Researcher: The surface this antibody Fv covers is a patch of strands and adjoining loops on a translation elongation factor EFTu-like domain-containing protein.

The target is: MVEEKIGIVEHFFTNVSVAAIKITDGELKVGDTVHFVGATTDFKQKIDSMEINRVPVQSVKPGDDVGIKVKERVREHDVVYKVPEE

The starting design is: VH: EVQLLESGGGVVQPGGSLRLSCAASGFTLSSYAMNWVRQAPGRGLEWVSAIFGGGGTTYYADSVKGRFTISRDNSKNTLYLQMNSLRAEDTAVYYCAKGESNSGGFFGINEENYWGQGTLVTVSS VL: DIVMTQSPLSLPVTPGEPASISCRSSQSLYNPFYGNLLDWYLQKPGQSPQLLIYLAEFRASGVPDRFSGSGSGTDFTLKISRVEAEDVGVYYCMQSLQLPPTFGQGTRLEIK

Predicted complex (target, then binder):
Amino acid sequence: MVEEKIGIVEHFFTNVSVAAIKITDGELKVGDTVHFVGATTDFKQKIDSMEINRVPVQSVKPGDDVGIKVKERVREHDVVYKVPEE
Amino acid sequence: EVQLLESGGGVVQPGGSLRLSCAASGFTLSSYAMNWVRQAPGRGLEWVSAIFGGGGTTYYADSVKGRFTISRDNSKNTLYLQMNSLRAEDTAVYYCAKGESNSGGFFGINEENYWGQGTLVTVSS
Amino acid sequence: DIVMTQSPLSLPVTPGEPASISCRSSQSLYNPFYGNLLDWYLQKPGQSPQLLIYLAEFRASGVPDRFSGSGSGTDFTLKISRVEAEDVGVYYCMQSLQLPPTFGQGTRLEIK
């Protein structure tokens, strides 16, 4: 199955391990798995929670700027892919 | 290097209007929440308004809602505050402050928090 | 609106001695995503406010080690382990959990 690009990392808040992600394509929901890919970044993670402007959300769509806690550091311009369900 | 420079303050009669400007450099203003915060002489700080990055959603303190309009000009990388129907209680130094990306909110998530030098607005007859 | 209450409002200090400022909020500032959304600012005479502490406990860039923040929920403390002349000014706590962001009344620190 082909992974779909859904967004780009805009910022990483180091002290709280939160990635700010601009959603550019598709849709992302709590429970989906994403793949962060960049020059120094390559890992997958299930999404347990998402916030927009400090309000919890269950799904996001193109145009949204979402905060997601990440288990590893990400960097600006890293690409976010949605991993298809098996 | 991030810099913020406010201008447009001055003396105005009650009921008058002023437009404040905040020229930003060192970052793309439209990617971040931007804030106006004011301080009346000898008093504390009061948040006035914010415009969020991306879509540009605006928010206002109740004390200014309907009278003040926050806006930005992306081609000039400049934030504005249009102040109408000014009152004596609007007398203050007005600061612009850089916030966070939309997912981070207005302030306070990382060590980068930038304020301008302020511009004085005096409303008196 | 979340009310922020500082004490003391006036704090005369002998240089070299410690100082402590309390900030209390009318409701918890804890966000499970970000932690405690409480900042401390210093406004030196004639200057704009500058960030000292963010997320209740982290020092902003360039802030000396003598400044520390602590607390959680509704009770927060800023400590200066050894006050210097350059620390004179008004200290504000601020919550950024919800709109409108709100500030404490300020604590004026002066050298006596």

Modeller: All structures and outcomes here are predictions, unchecked by experiment. Numbering is sequential along each chain, with HC and LC marking the binder's heavy and light chains. HC CDR-H3 lies against target F13, A20, R54, D65 and V66, while LC CDR-L1 covers V16, V18, E51 and G67 to K69.

Researcher: Would HC G54S, in CDR-H2, hurt binding?

Modeller: No, likely no real effect. Glycine makes no lasting contact, while serine hydrogen-bonds to target K22 and D65. Those bonds may only repay the cost of displacing water. The parent, our best design so far, stays.

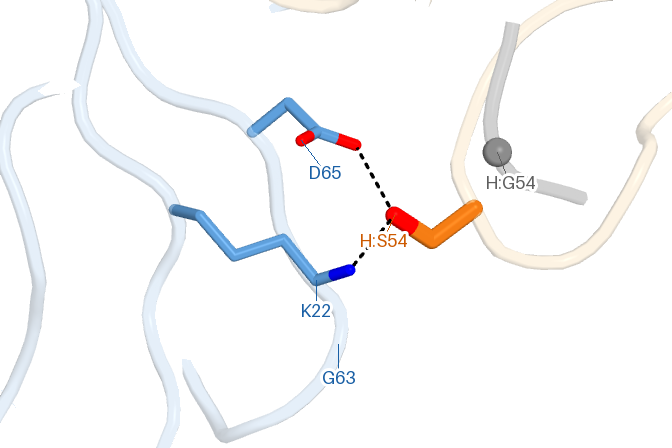
HC G54S near target K22, G63 and D65, with the old side chain gray, the new orange and the target blue. Here and below, any dashes link polar atoms that lie close in one sampled model; the description keeps to bonds found in a majority of the models.

Researcher: True or false: LC F33L, in CDR-L1, strengthens binding.

Modeller: True, predicted binding improves. Leucine still rests against target V18, E51 and G67 to K69, though contact with S49 and a backbone hydrogen bond to K69 go. A smaller, flexible hydrophobic group may fit better than the ring. This becomes the parent.

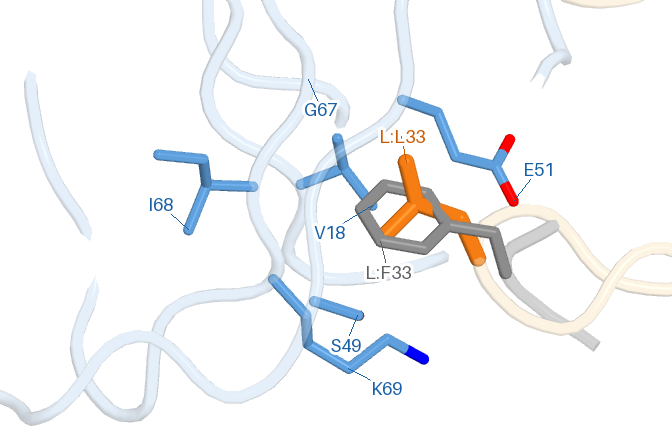
LC F33L with target V18, S49, E51, G67, I68 and K69.

Researcher: Does LC L97D, in CDR-L3, push affinity up or down?

Modeller: Down, in the prediction, so leucine stays. Both residues merely graze target R54, and aspartate forms no salt bridge with it. The contacts don't explain the loss.

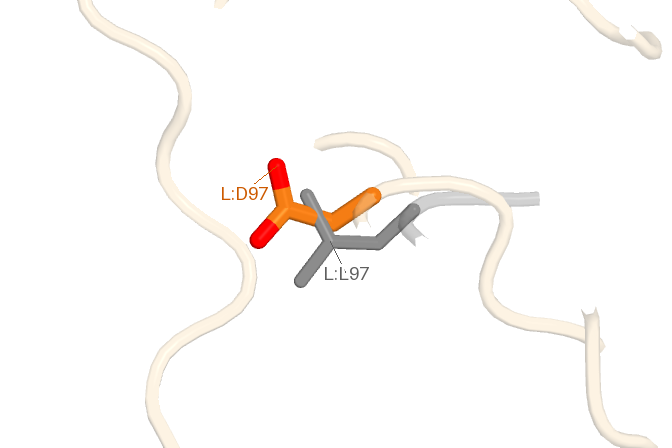
LC L97D, with no target residue near enough to draw.

Researcher: What is the net effect of LC L33T?

Modeller: A large predicted loss, with no reliable placement of the binder. Short, polar threonine probably cannot cover the patch around target V18 and G67 as leucine or phenylalanine can. Leucine stays.

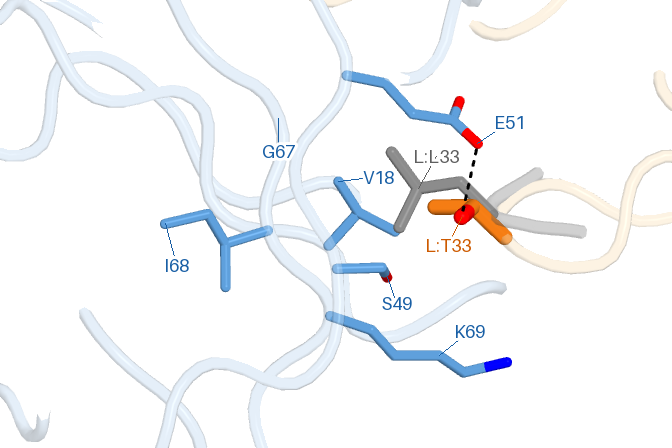
LC L33T with target V18, E51, G67 and K69.

Researcher: Would it bind better or worse after HC N102E and HC I109T, both in CDR-H3?

Modeller: Worse, the prediction suggests. HC E102 loses asparagine's hydrogen bond to target E10 and puts a negative charge beside D65. HC T109 still touches F13 and hydrogen-bonds to R54, where isoleucine simply leans; LC N31 gains a bond to R54's backbone. Repulsion is plausible, but the edits can't be separated. Neither is kept.

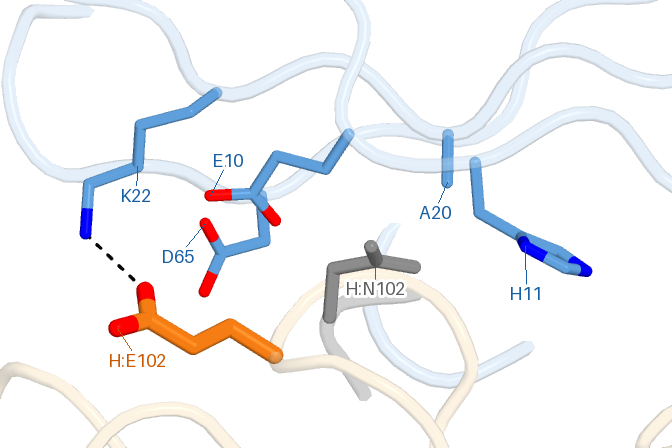
HC N102E near target E10, H11, K22 and D65.

Researcher: Would LC N31I, in CDR-L1, hurt?

Modeller: Yes, it's predicted to hurt badly, leaving no trustworthy bound arrangement. Asparagine hydrogen-bonds to target E51, and isoleucine's side chain cannot, which may leave that carboxylate without a partner. The parent stands.

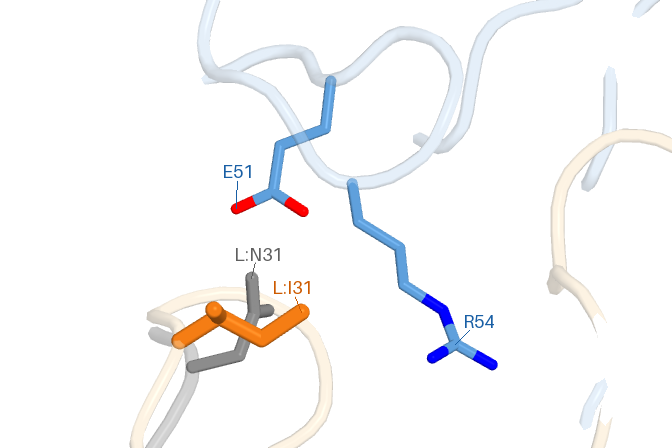
LC N31I beside target E51 and R54.

Researcher: True or false: HC S103A, in CDR-H3, plus LC P32L, in CDR-L1, strengthens binding.

Modeller: True, modelled binding improves. HC A103 gives up serine's hydrogen bond to target G67's backbone, keeps D65 and V66, and adds A20, a natural neighbour for a methyl group. LC L32, like proline, only skims the target. HC E100 now meets F13, and LC L33 regains the K69 backbone bond while leaving I68. Neither edit can take sole credit; both enter the parent.

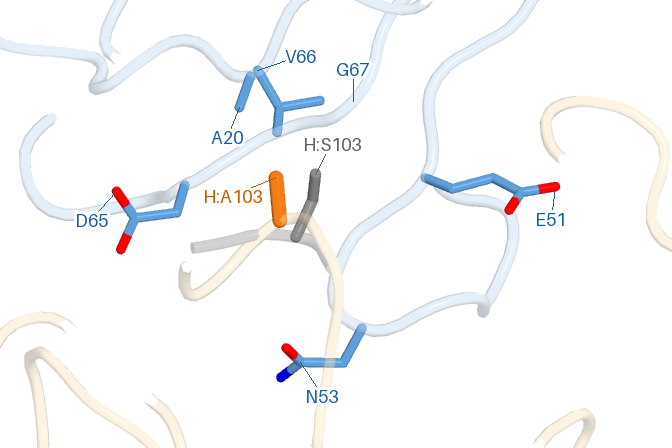
HC S103A with target A20, D65, V66 and G67.

Researcher: Does HC S101V, in CDR-H3, move affinity up or down?

Modeller: Neither direction, it seems from the prediction. Serine brushes target A20, whereas valine settles against H11, apparently adding too little to matter. Serine stays.

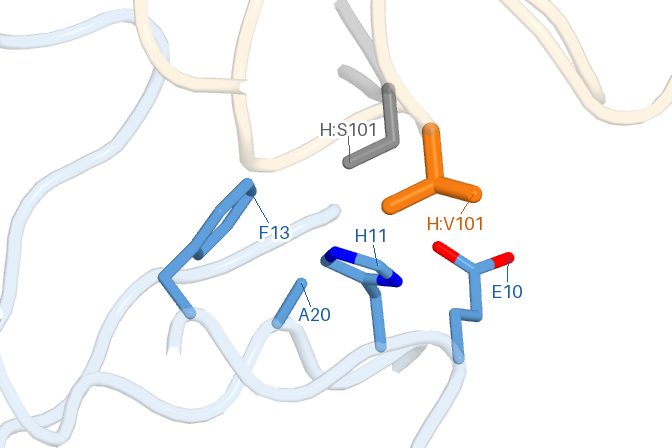
HC S101V near target H11, F13 and A20.

Researcher: What is the net effect of HC G104E, in the same loop?

Modeller: A predicted net loss, so it is dropped. Glycine's backbone hydrogen bond to target R54 goes, and glutamate lies against F13. HC I109 gains R54, but HC E100 loses F13 and HC A103 loses V66. The added side chain probably displaces the loop.

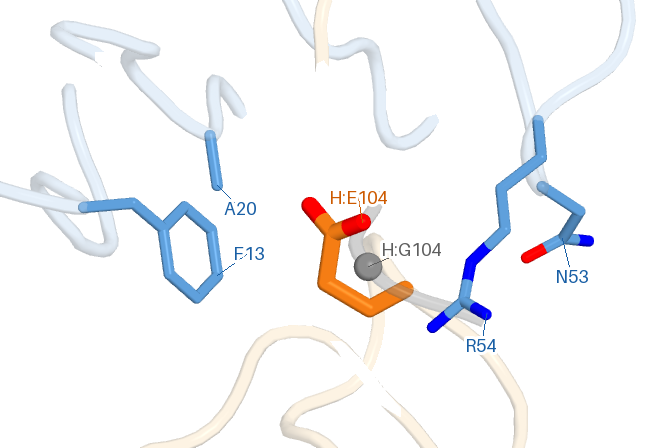
HC G104E with target F13, A20, N53 and R54.

Researcher: Better or worse after HC I109P and LC L32Q?

Modeller: Worse, as modelled, and neither is retained. HC P109 touches target F13 as isoleucine does, and LC Q32 still skims E51 and K69, though no longer S49. Such similar contacts don't explain the decline or show which edit causes it.

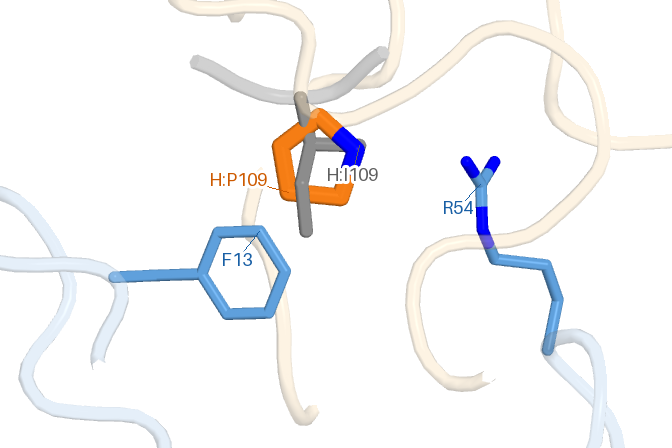
HC I109P beside target F13 and R54.

Researcher: Would HC E100Q, in CDR-H3, hurt?

Modeller: No, little change is expected. Glutamine touches target F13 more lightly than glutamate does, and the charge seems dispensable here. The parent is unchanged.

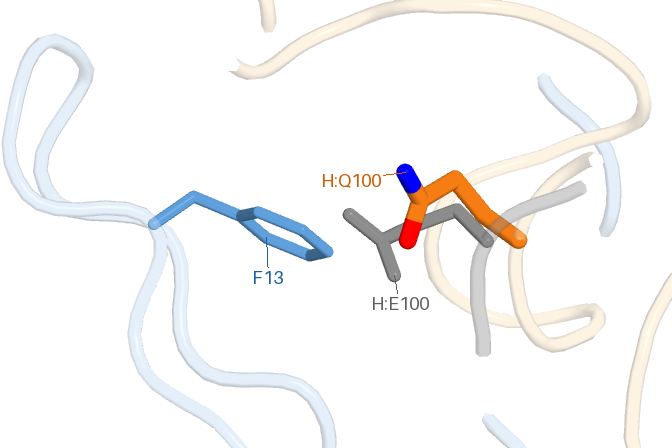
HC E100Q beside target F13.

Researcher: True or false: HC F107Y, also in CDR-H3, strengthens binding.

Modeller: False; predicted binding gets weaker. Both residues hold target R54 through a backbone hydrogen bond, so the contacts don't reveal why the added hydroxyl is costly. Phenylalanine stays.

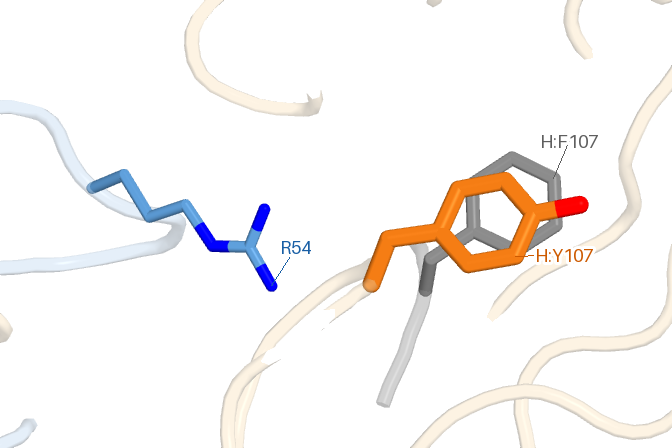
HC F107Y beside target R54.

Researcher: Your opinion on HC N110E, further along that loop: affinity up or down?

Modeller: Up, by prediction. In the parent, asparagine has no persistent contact. Glutamate hydrogen-bonds to target H11 and lies against both H11 and F13. Its extra length probably brings a good acceptor within reach of the histidine. This becomes the parent.

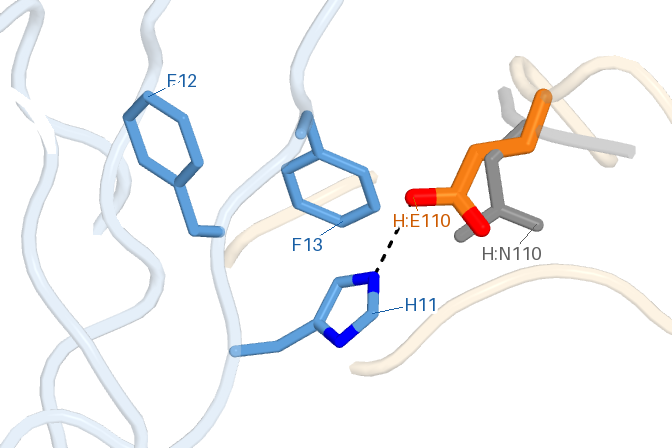
HC N110E with target H11, F12 and F13.

Researcher: What is the net effect of HC F52N, in CDR-H2?

Modeller: A computed net loss. Phenylalanine leans on target N53, while asparagine makes no stable contact. HC N102 also abandons its hydrogen bonds with N53 for D65, suggesting that the ring supports that arrangement. Phenylalanine is kept.

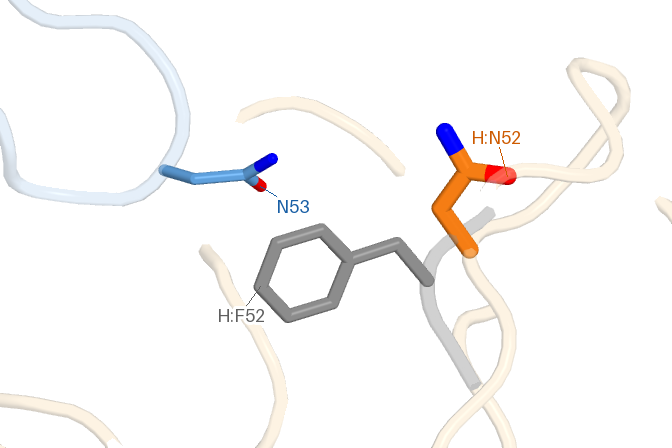
HC F52N beside target N53.

Researcher: Better or worse after HC I109Y and LC N31R?

Modeller: Predicted to be far worse, with no dependable binding position. The edits replace isoleucine against target F13 and asparagine bonded to E51 with bulkier residues. Arginine could in principle pair with E51, but crowding at either site may interfere. Blame can't be assigned, and neither is kept.

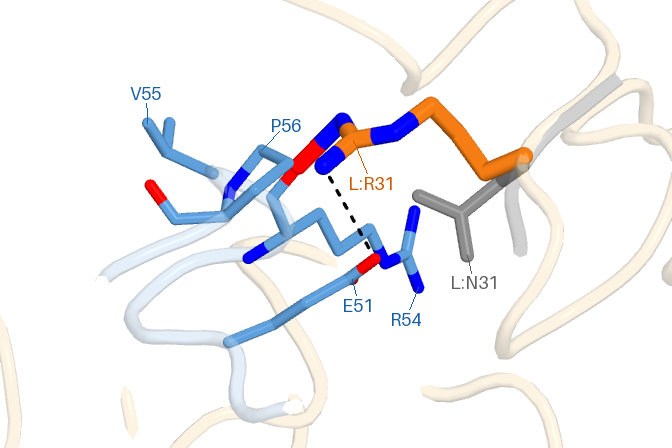
LC N31R near target E51, R54, V55 and P56.

Researcher: Which design is best overall?

Modeller: The one carrying LC F33L, LC P32L, HC S103A and HC N110E. Its predicted binding is far better than the start's, with a confidently modelled interface.

Its sequence is: VH: EVQLLESGGGVVQPGGSLRLSCAASGFTLSSYAMNWVRQAPGRGLEWVSAIFGGGGTTYYADSVKGRFTISRDNSKNTLYLQMNSLRAEDTAVYYCAKGESNAGGFFGIEEENYWGQGTLVTVSS VL: DIVMTQSPLSLPVTPGEPASISCRSSQSLYNLLYGNLLDWYLQKPGQSPQLLIYLAEFRASGVPDRFSGSGSGTDFTLKISRVEAEDVGVYYCMQSLQLPPTFGQGTRLEIK

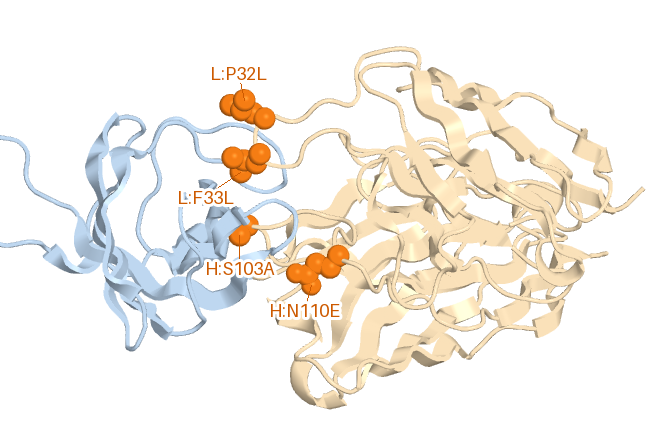
The whole final complex, with the target pale blue, the binder pale orange and side chains that differ from the start as orange spheres.

Researcher: So what does this target want from a binder?

Modeller: The predictions favor a medium-sized hydrophobic residue at LC 33, over target V18 and G67, and asparagine at LC 31 to bond with E51. They favor glutamate at HC 110, reaching H11, and phenylalanine at HC 52, which joins HC N102 against N53. Target R54 is held by hydrogen bonds from HC G104, HC F107 and LC S96. HC A103 and LC L32 are favored as a pair, and HC I109 is worth keeping against F13, though its replacements only appear alongside other edits.

They argue against a short polar residue at LC 33, replacing LC N31, glutamate at HC 104, tyrosine at HC 107, aspartate at LC 97 and, less certainly, a negative charge beside target D65. New contacts alone, as at HC 54 and HC 101, need not raise predicted affinity.